Q: What surface does this 71-residue minibinder cover on its target, an intradiol ring-cleavage dioxygenase domain-containing protein from the Bacteroidota/Chlorobiota group?

Target sequence: MSITESQDLPPSGKPPAAISWMTKLVSDDEAGEPLIVTGTVYAPDGKKPLEGVVMYVYQTDASGVYNRTDRSWQRPRLRGWVKTDAGGRYEIHTIKPGSYPGSKNPAHIHATVTLPGGVERWIDEFLFDGDPFLSEMDRAQANEGDFSNVMRIHRGVDGILRCVRNIKLNAK

Starting binder: MSEDDELTAQEKMALIDFRMLMRRMKKAMKGLDQEDKKKIRKAYMKLAKERFSENASPELLELMEEYGKYE

A: It covers mostly loops, with a few strand and helix residues, mixing aromatic rings, polar groups and acidic side chains. All structures and binding effects here are computed, not measured.

Q: Is D17→S, in the binder's first helix, likely to make it stickier?

A: No, likely less sticky. D17 hydrogen-bonds to the target's Y100, N105 and H110 and rests against Y100. With serine, no reliable binding arrangement emerges, perhaps because a short, neutral hydroxyl cannot replace a carboxylate serving several partners. The starting design remains the parent sequence, the best so far.

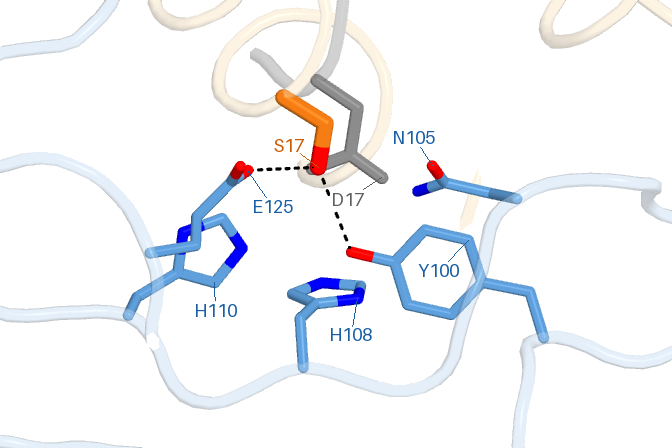
D17→S near the target's Y100, N105 and H110, with the old side chain gray, the new one orange and target residues blue. In every panel, a dashed line is a polar contact in that particular model; the text counts only contacts that most of the models share.

Q: True or false: Q10→E with D17→Y, both in the first helix, would favor binding.

A: False; the pair is predicted to disfavor it and is dropped. Q10 only grazes the target's G64, Y66, Y100 and P101, while D17 holds its hydrogen-bond network. The variant has no dependable placement. Swapping the carboxylate for a bulky ring is a plausible cause, but the two mutations cannot be separated.

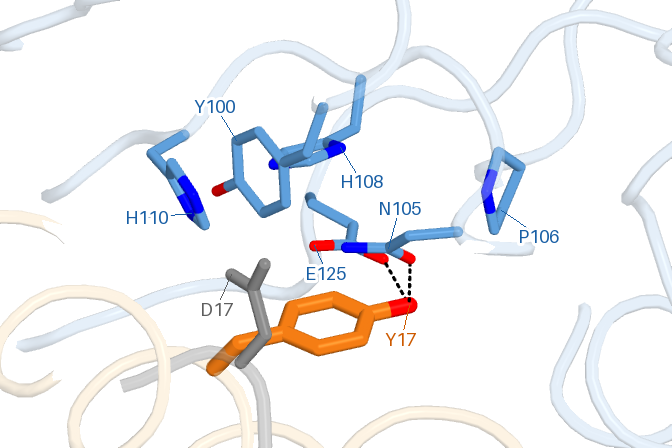
D17→Y beside the target's Y100, N105, H108 and H110.

Q: Is predicted binding lower or higher after K12→I in the same helix?

A: Neither; essentially the same. K12 lies against the target's W73, and isoleucine keeps that contact while also reaching the target's I3. Either side chain can offer hydrocarbon to the ring. The parent sequence keeps lysine.

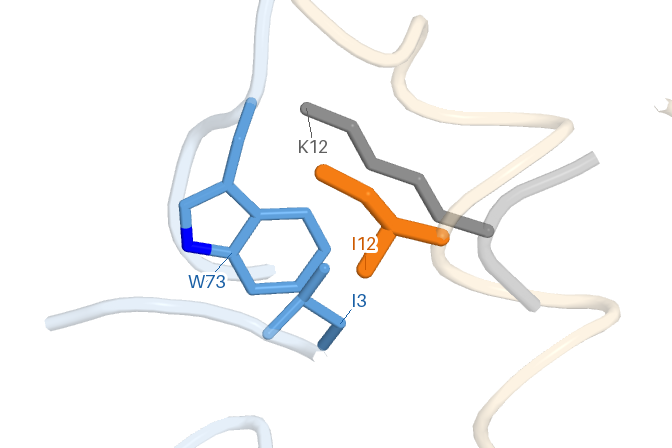
K12→I with the target's I3 and W73.

Q: Would D17→K be expected to make the binder stickier?

A: No, likely less sticky, so D17 stays. The model cannot settle on a bound position. Lysine is longer, reverses the charge and cannot accept hydrogen bonds, which probably makes it a poor partner for the target's Y100, N105 and H110.

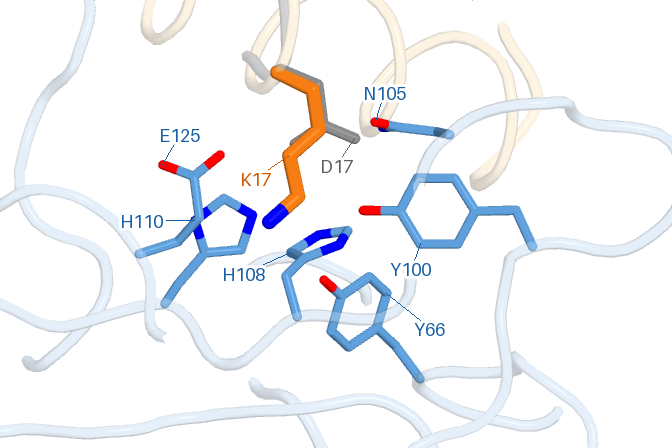
D17→K, overlaid on the earlier design's pose, near the target's Y100, N105 and H110.

Q: True or false: Q10→N would favor binding.

A: True, by prediction, and this variant becomes the parent sequence. Where glutamine only brushes the target, the shorter amide hydrogen-bonds to the backbone of the target's G64 and Y66. The binder's T8 and A9 also meet the target's D70 and W73, respectively, and D17 adds a hydrogen bond to H108. The gain may reflect this broader settling rather than the asparagine's own bonds.

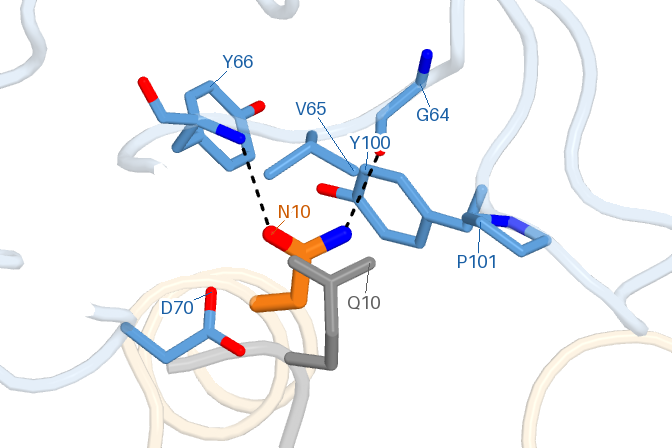
Q10→N by the target's G64, V65 and Y66.

Q: Is computed binding lower or higher after I16→V in the first helix?

A: Essentially the same, so isoleucine stays. Both branched side chains sit against the target's W122, suggesting that the extra carbon is dispensable. The binder's T8 shifts from the target's D70 to R71, A9 loses W73, and N10 gains packing on Y66.

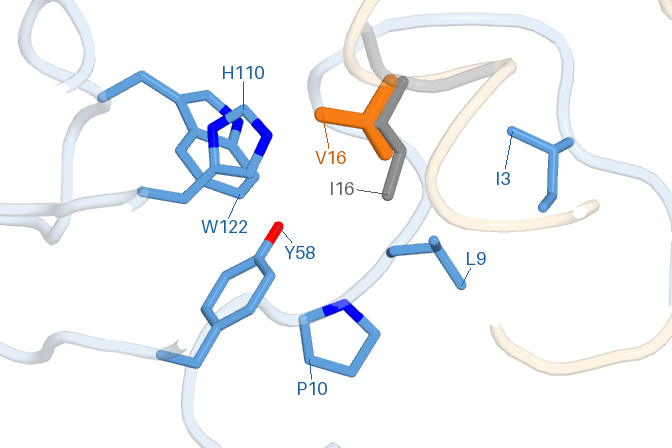
I16→V near the target's Y58, H110 and W122.

Q: Is R24→T, farther along that helix, likely to make the binder stickier?

A: No, likely less sticky, and it is not kept. R24 forms a salt bridge with the target's E125 and lies against Q141. Threonine leaves the placement uncertain, presumably because it has neither the reach nor the positive charge for this acidic patch.

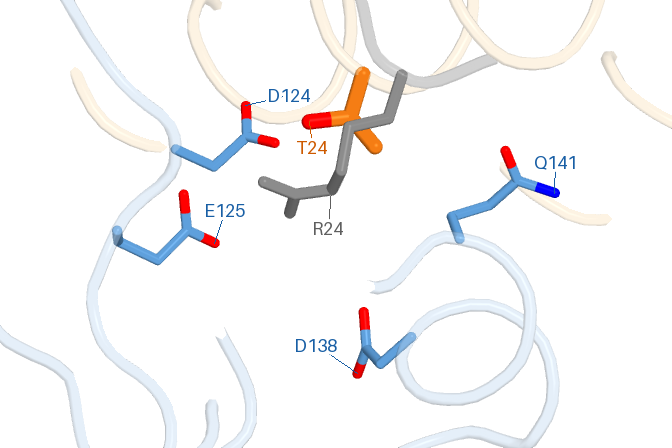
R24→T facing the target's E125, D138 and Q141.

Q: True or false: N10→Y would favor binding.

A: False; predicted binding is about unchanged, and N10 stays. Tyrosine gives up the hydrogen bonds to the target's G64 and Y66 and only skims Y100 and P101. The binder's T8 and M13 lose some packing, while D17 loses its bond to H108 and sits near the like-charged E125. The contacts do not explain why this costs so little, but the asparagine's bonds appear not to be essential.

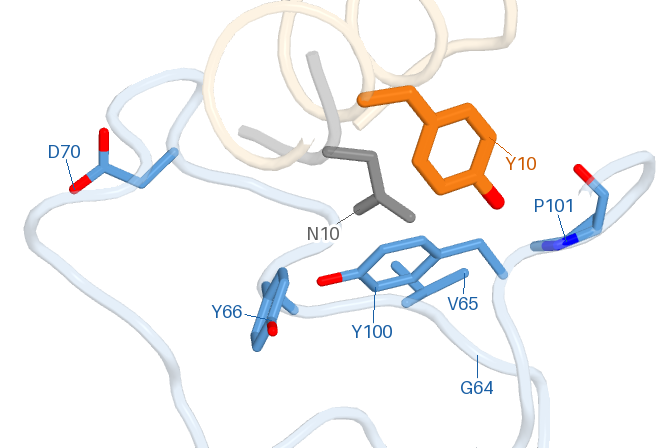
N10→Y near the target's G64, Y66, Y100 and P101.

Q: Is predicted binding lower or higher after R51→N in the binder's second helix?

A: Lower, so arginine stays. R51 stretches along the target's K104, N105 and P106, hydrogen-bonds to the F133 backbone and forms a salt bridge with D138, while its own backbone bonds to S103. No trustworthy complex emerges with asparagine, which is neutral and probably too short to span these partners.

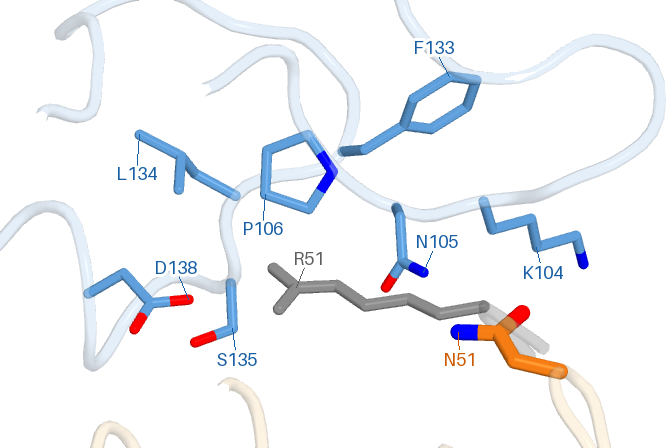
R51→N among the target's K104, N105, P106, F133 and D138.

Q: Is M13→G, in the first helix, likely to make the binder stickier?

A: Yes, likely stickier, and it joins the parent sequence. Methionine nestles against the target's Y58, Y66, W73 and P76. Glycine gives up that packing, and its backbone hydrogen-bonds to Y100. Glycine usually destabilizes a helix, but removing the side chain may relieve crowding among these rings.

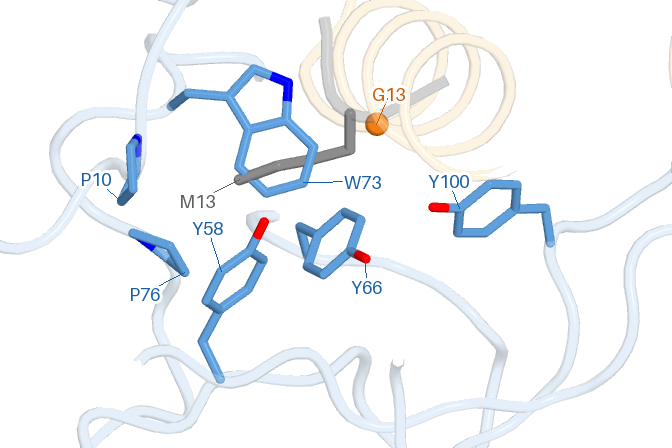
M13→G with the target's Y58, Y66, W73, P76 and Y100.

Q: True or false: K27→R in the first helix, with N55→Y in a binder loop, would favor binding.

A: True in the predictions, and both carry forward. K27 scarcely reaches the target's Q141, whereas arginine hydrogen-bonds to it and forms a salt bridge with D124. N55 bonds to the target's G102 backbone; tyrosine instead bonds to the P101 backbone and lies across Y100, P101 and S103. The binder's A9 also gains a backbone-to-backbone bond with the target's R71. Both larger side chains look useful, but neither can be credited alone.

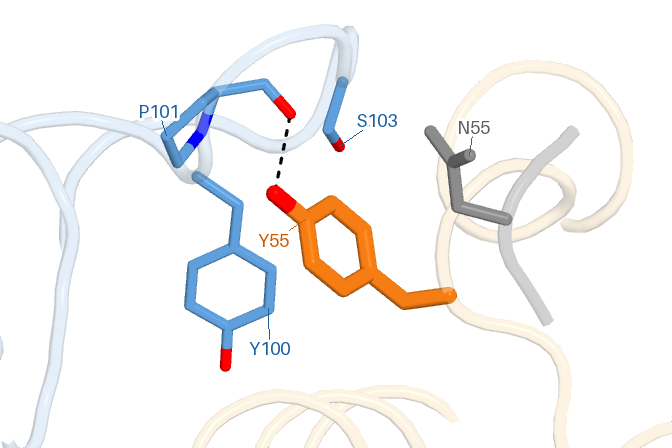
N55→Y by the target's Y100, P101 and S103, with the old binder overlaid on the new pose.

Q: Is computed binding lower or higher after F52→L in the second helix?

A: Higher, making this the new parent sequence. Phenylalanine rests on the target's N105, which leucine hardly touches. The binder's R23 gains a hydrogen bond to the target's W122 backbone, but the bonds from A9 to R71 and G13 to Y100 disappear, as does L47's contact with S135. These exchanges do not clearly account for the gain.

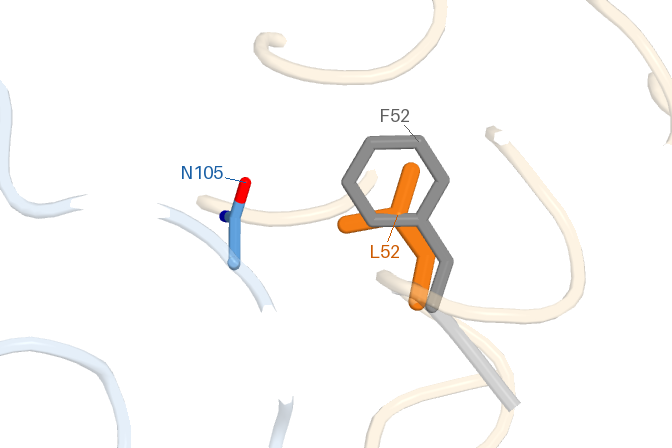
F52→L next to the target's N105.

Q: Is M20→Q, in the first helix, likely to make the binder stickier?

A: No, likely unchanged, and methionine stays. Glutamine keeps methionine's contact with the target's W122 and adds a hydrogen bond to the I123 backbone. The binder's R24 loses a salt bridge with D138, however, which may offset that addition.

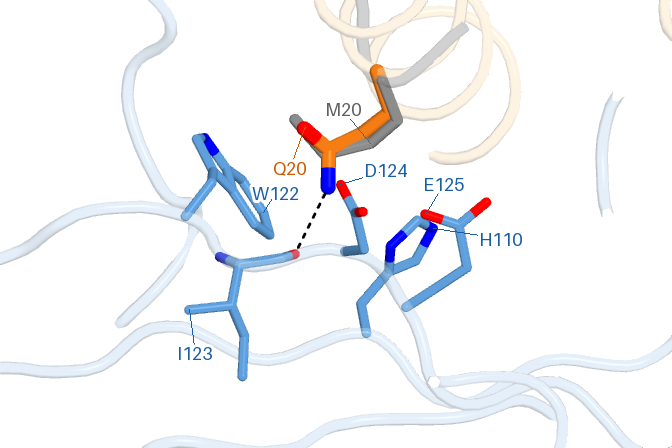
M20→Q beside the target's W122 and I123.

Q: True or false: R51→Y would favor binding.

A: False; it is predicted to disfavor binding strongly and is discarded. Arginine's contacts with the target's K104 to P106, F133 and D138 give way to an unresolved placement. Tyrosine is large but rigid and neutral. Together with the asparagine result, this suggests that the site needs flexible reach and positive charge.

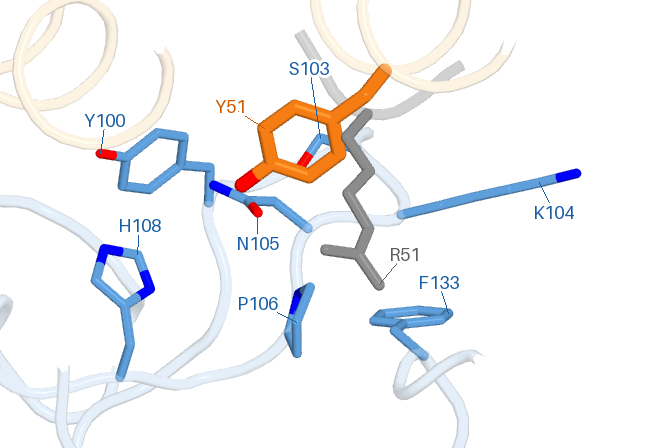
R51→Y, overlaid on the earlier design's pose, near the target's K104, N105, P106 and F133.

Q: Is predicted binding lower or higher after D4→L, in the binder's opening loop, together with I16→V?

A: Neither, and the parent sequence stands. D4 has no lasting contact, while leucine reaches the target's I3. Valine keeps the target's W122 and trades W73 for H110. The binder's R19 loses contact with the target's D8, and R24 loses its salt bridge to D138. Gains and losses may balance.

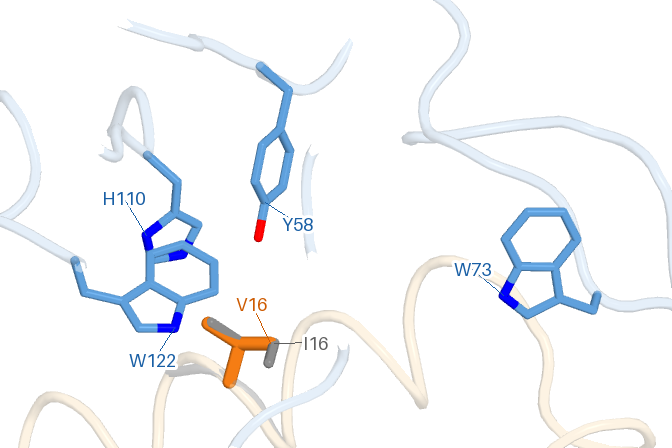
I16→V among the target's W73, H110 and W122.

Q: Is D4→L with A9→S, in the first helix, likely to make the binder stickier?

A: No, likely unchanged, so neither is kept. This time L4, like D4, finds no consistent partner. A9 touches the target's N67 and W73; serine touches Y66 and N67 and hydrogen-bonds to the N67 backbone. That bond may do little more than replace one with water.

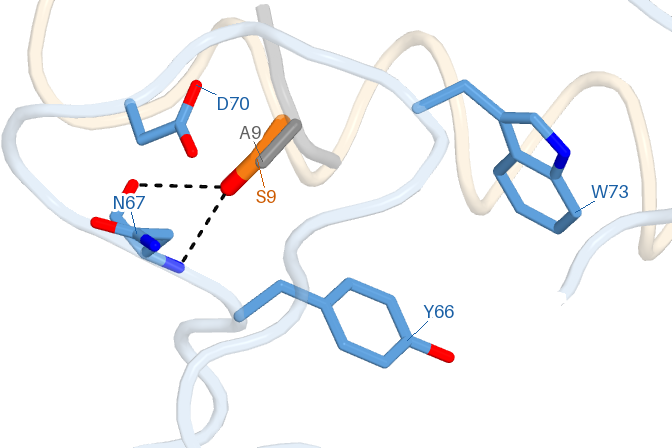
A9→S near the target's Y66, N67 and W73.

Q: True or false: E6→L in the opening loop, with D17→I, would favor binding.

A: False; predicted binding is much weaker, and both are dropped. E6 touches the target's S72, whereas leucine makes no stable contact. The binder adopts a different pose, with I17 against the target's M22, K24 and H93, away from aspartate's partners Y100, N105, H108 and H110. Losing those hydrogen bonds is a likely cause, given the other D17 variants, though E6→L may contribute.

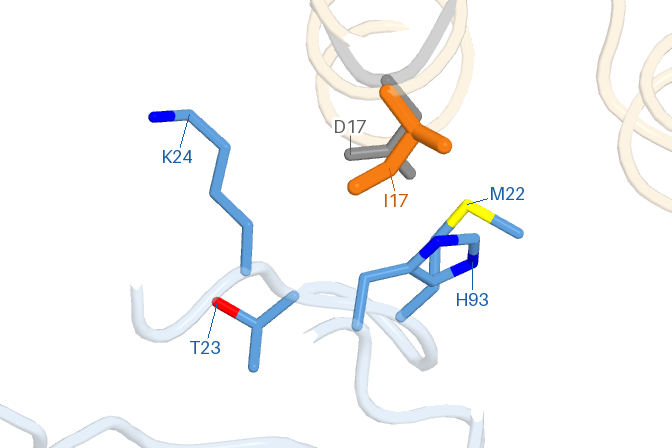
D17→I with the target's M22, K24 and H93, with the old binder overlaid on the new pose.

Q: Is computed binding lower or higher after K12→R?

A: Essentially the same, so lysine stays. Arginine leaves the target's W73 and only brushes Q74. Along with the isoleucine result, this suggests that binding depends little on this side chain.

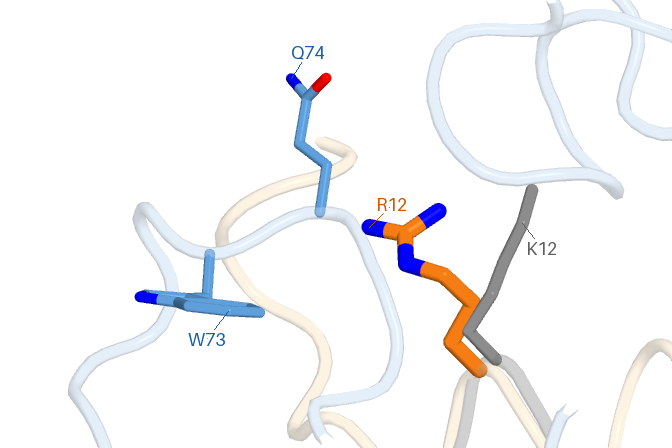
K12→R near the target's W73 and Q74.

Q: Which design comes out best overall?

A: The one carrying Q10→N, M13→G, K27→R, F52→L and N55→Y. It is predicted to bind far better than the starting design, with a confidently modelled interface.

Final binder: MSEDDELTANEKGALIDFRMLMRRMKRAMKGLDQEDKKKIRKAYMKLAKERLSEYASPELLELMEEYGKYE

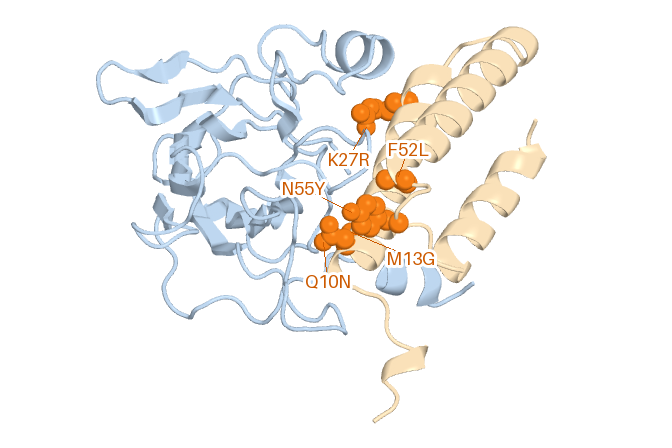
The final complex, with the target pale blue, the binder pale orange and the side chains that differ from the start as orange spheres.

Q: What does this target want from a binder?

A: The predictions favor three charged anchors on the binder: aspartate at 17 for the target's Y100, N105, H108 and H110; arginine at 24 for E125 and D138; and arginine at 51, running along K104 to P106 and reaching F133 and D138.

Around these, they favor glycine over methionine at binder position 13, leucine over phenylalanine at 52, and asparagine over glutamine at 10, where tyrosine does about as well. Arginine at 27, facing the target's D124, and tyrosine at 55, on the loop around P101, are favored as a pair. Binder positions 12, 16 and 20, beside the target's W73 and W122, tolerate the alternatives tried. The binder's A43, Y44 and L47 cover the target's M137, though their importance is untested.

The changes to avoid are those that shorten the anchoring side chains or remove or reverse their charge. Adding a contact at a tolerant position brings little predicted benefit by itself.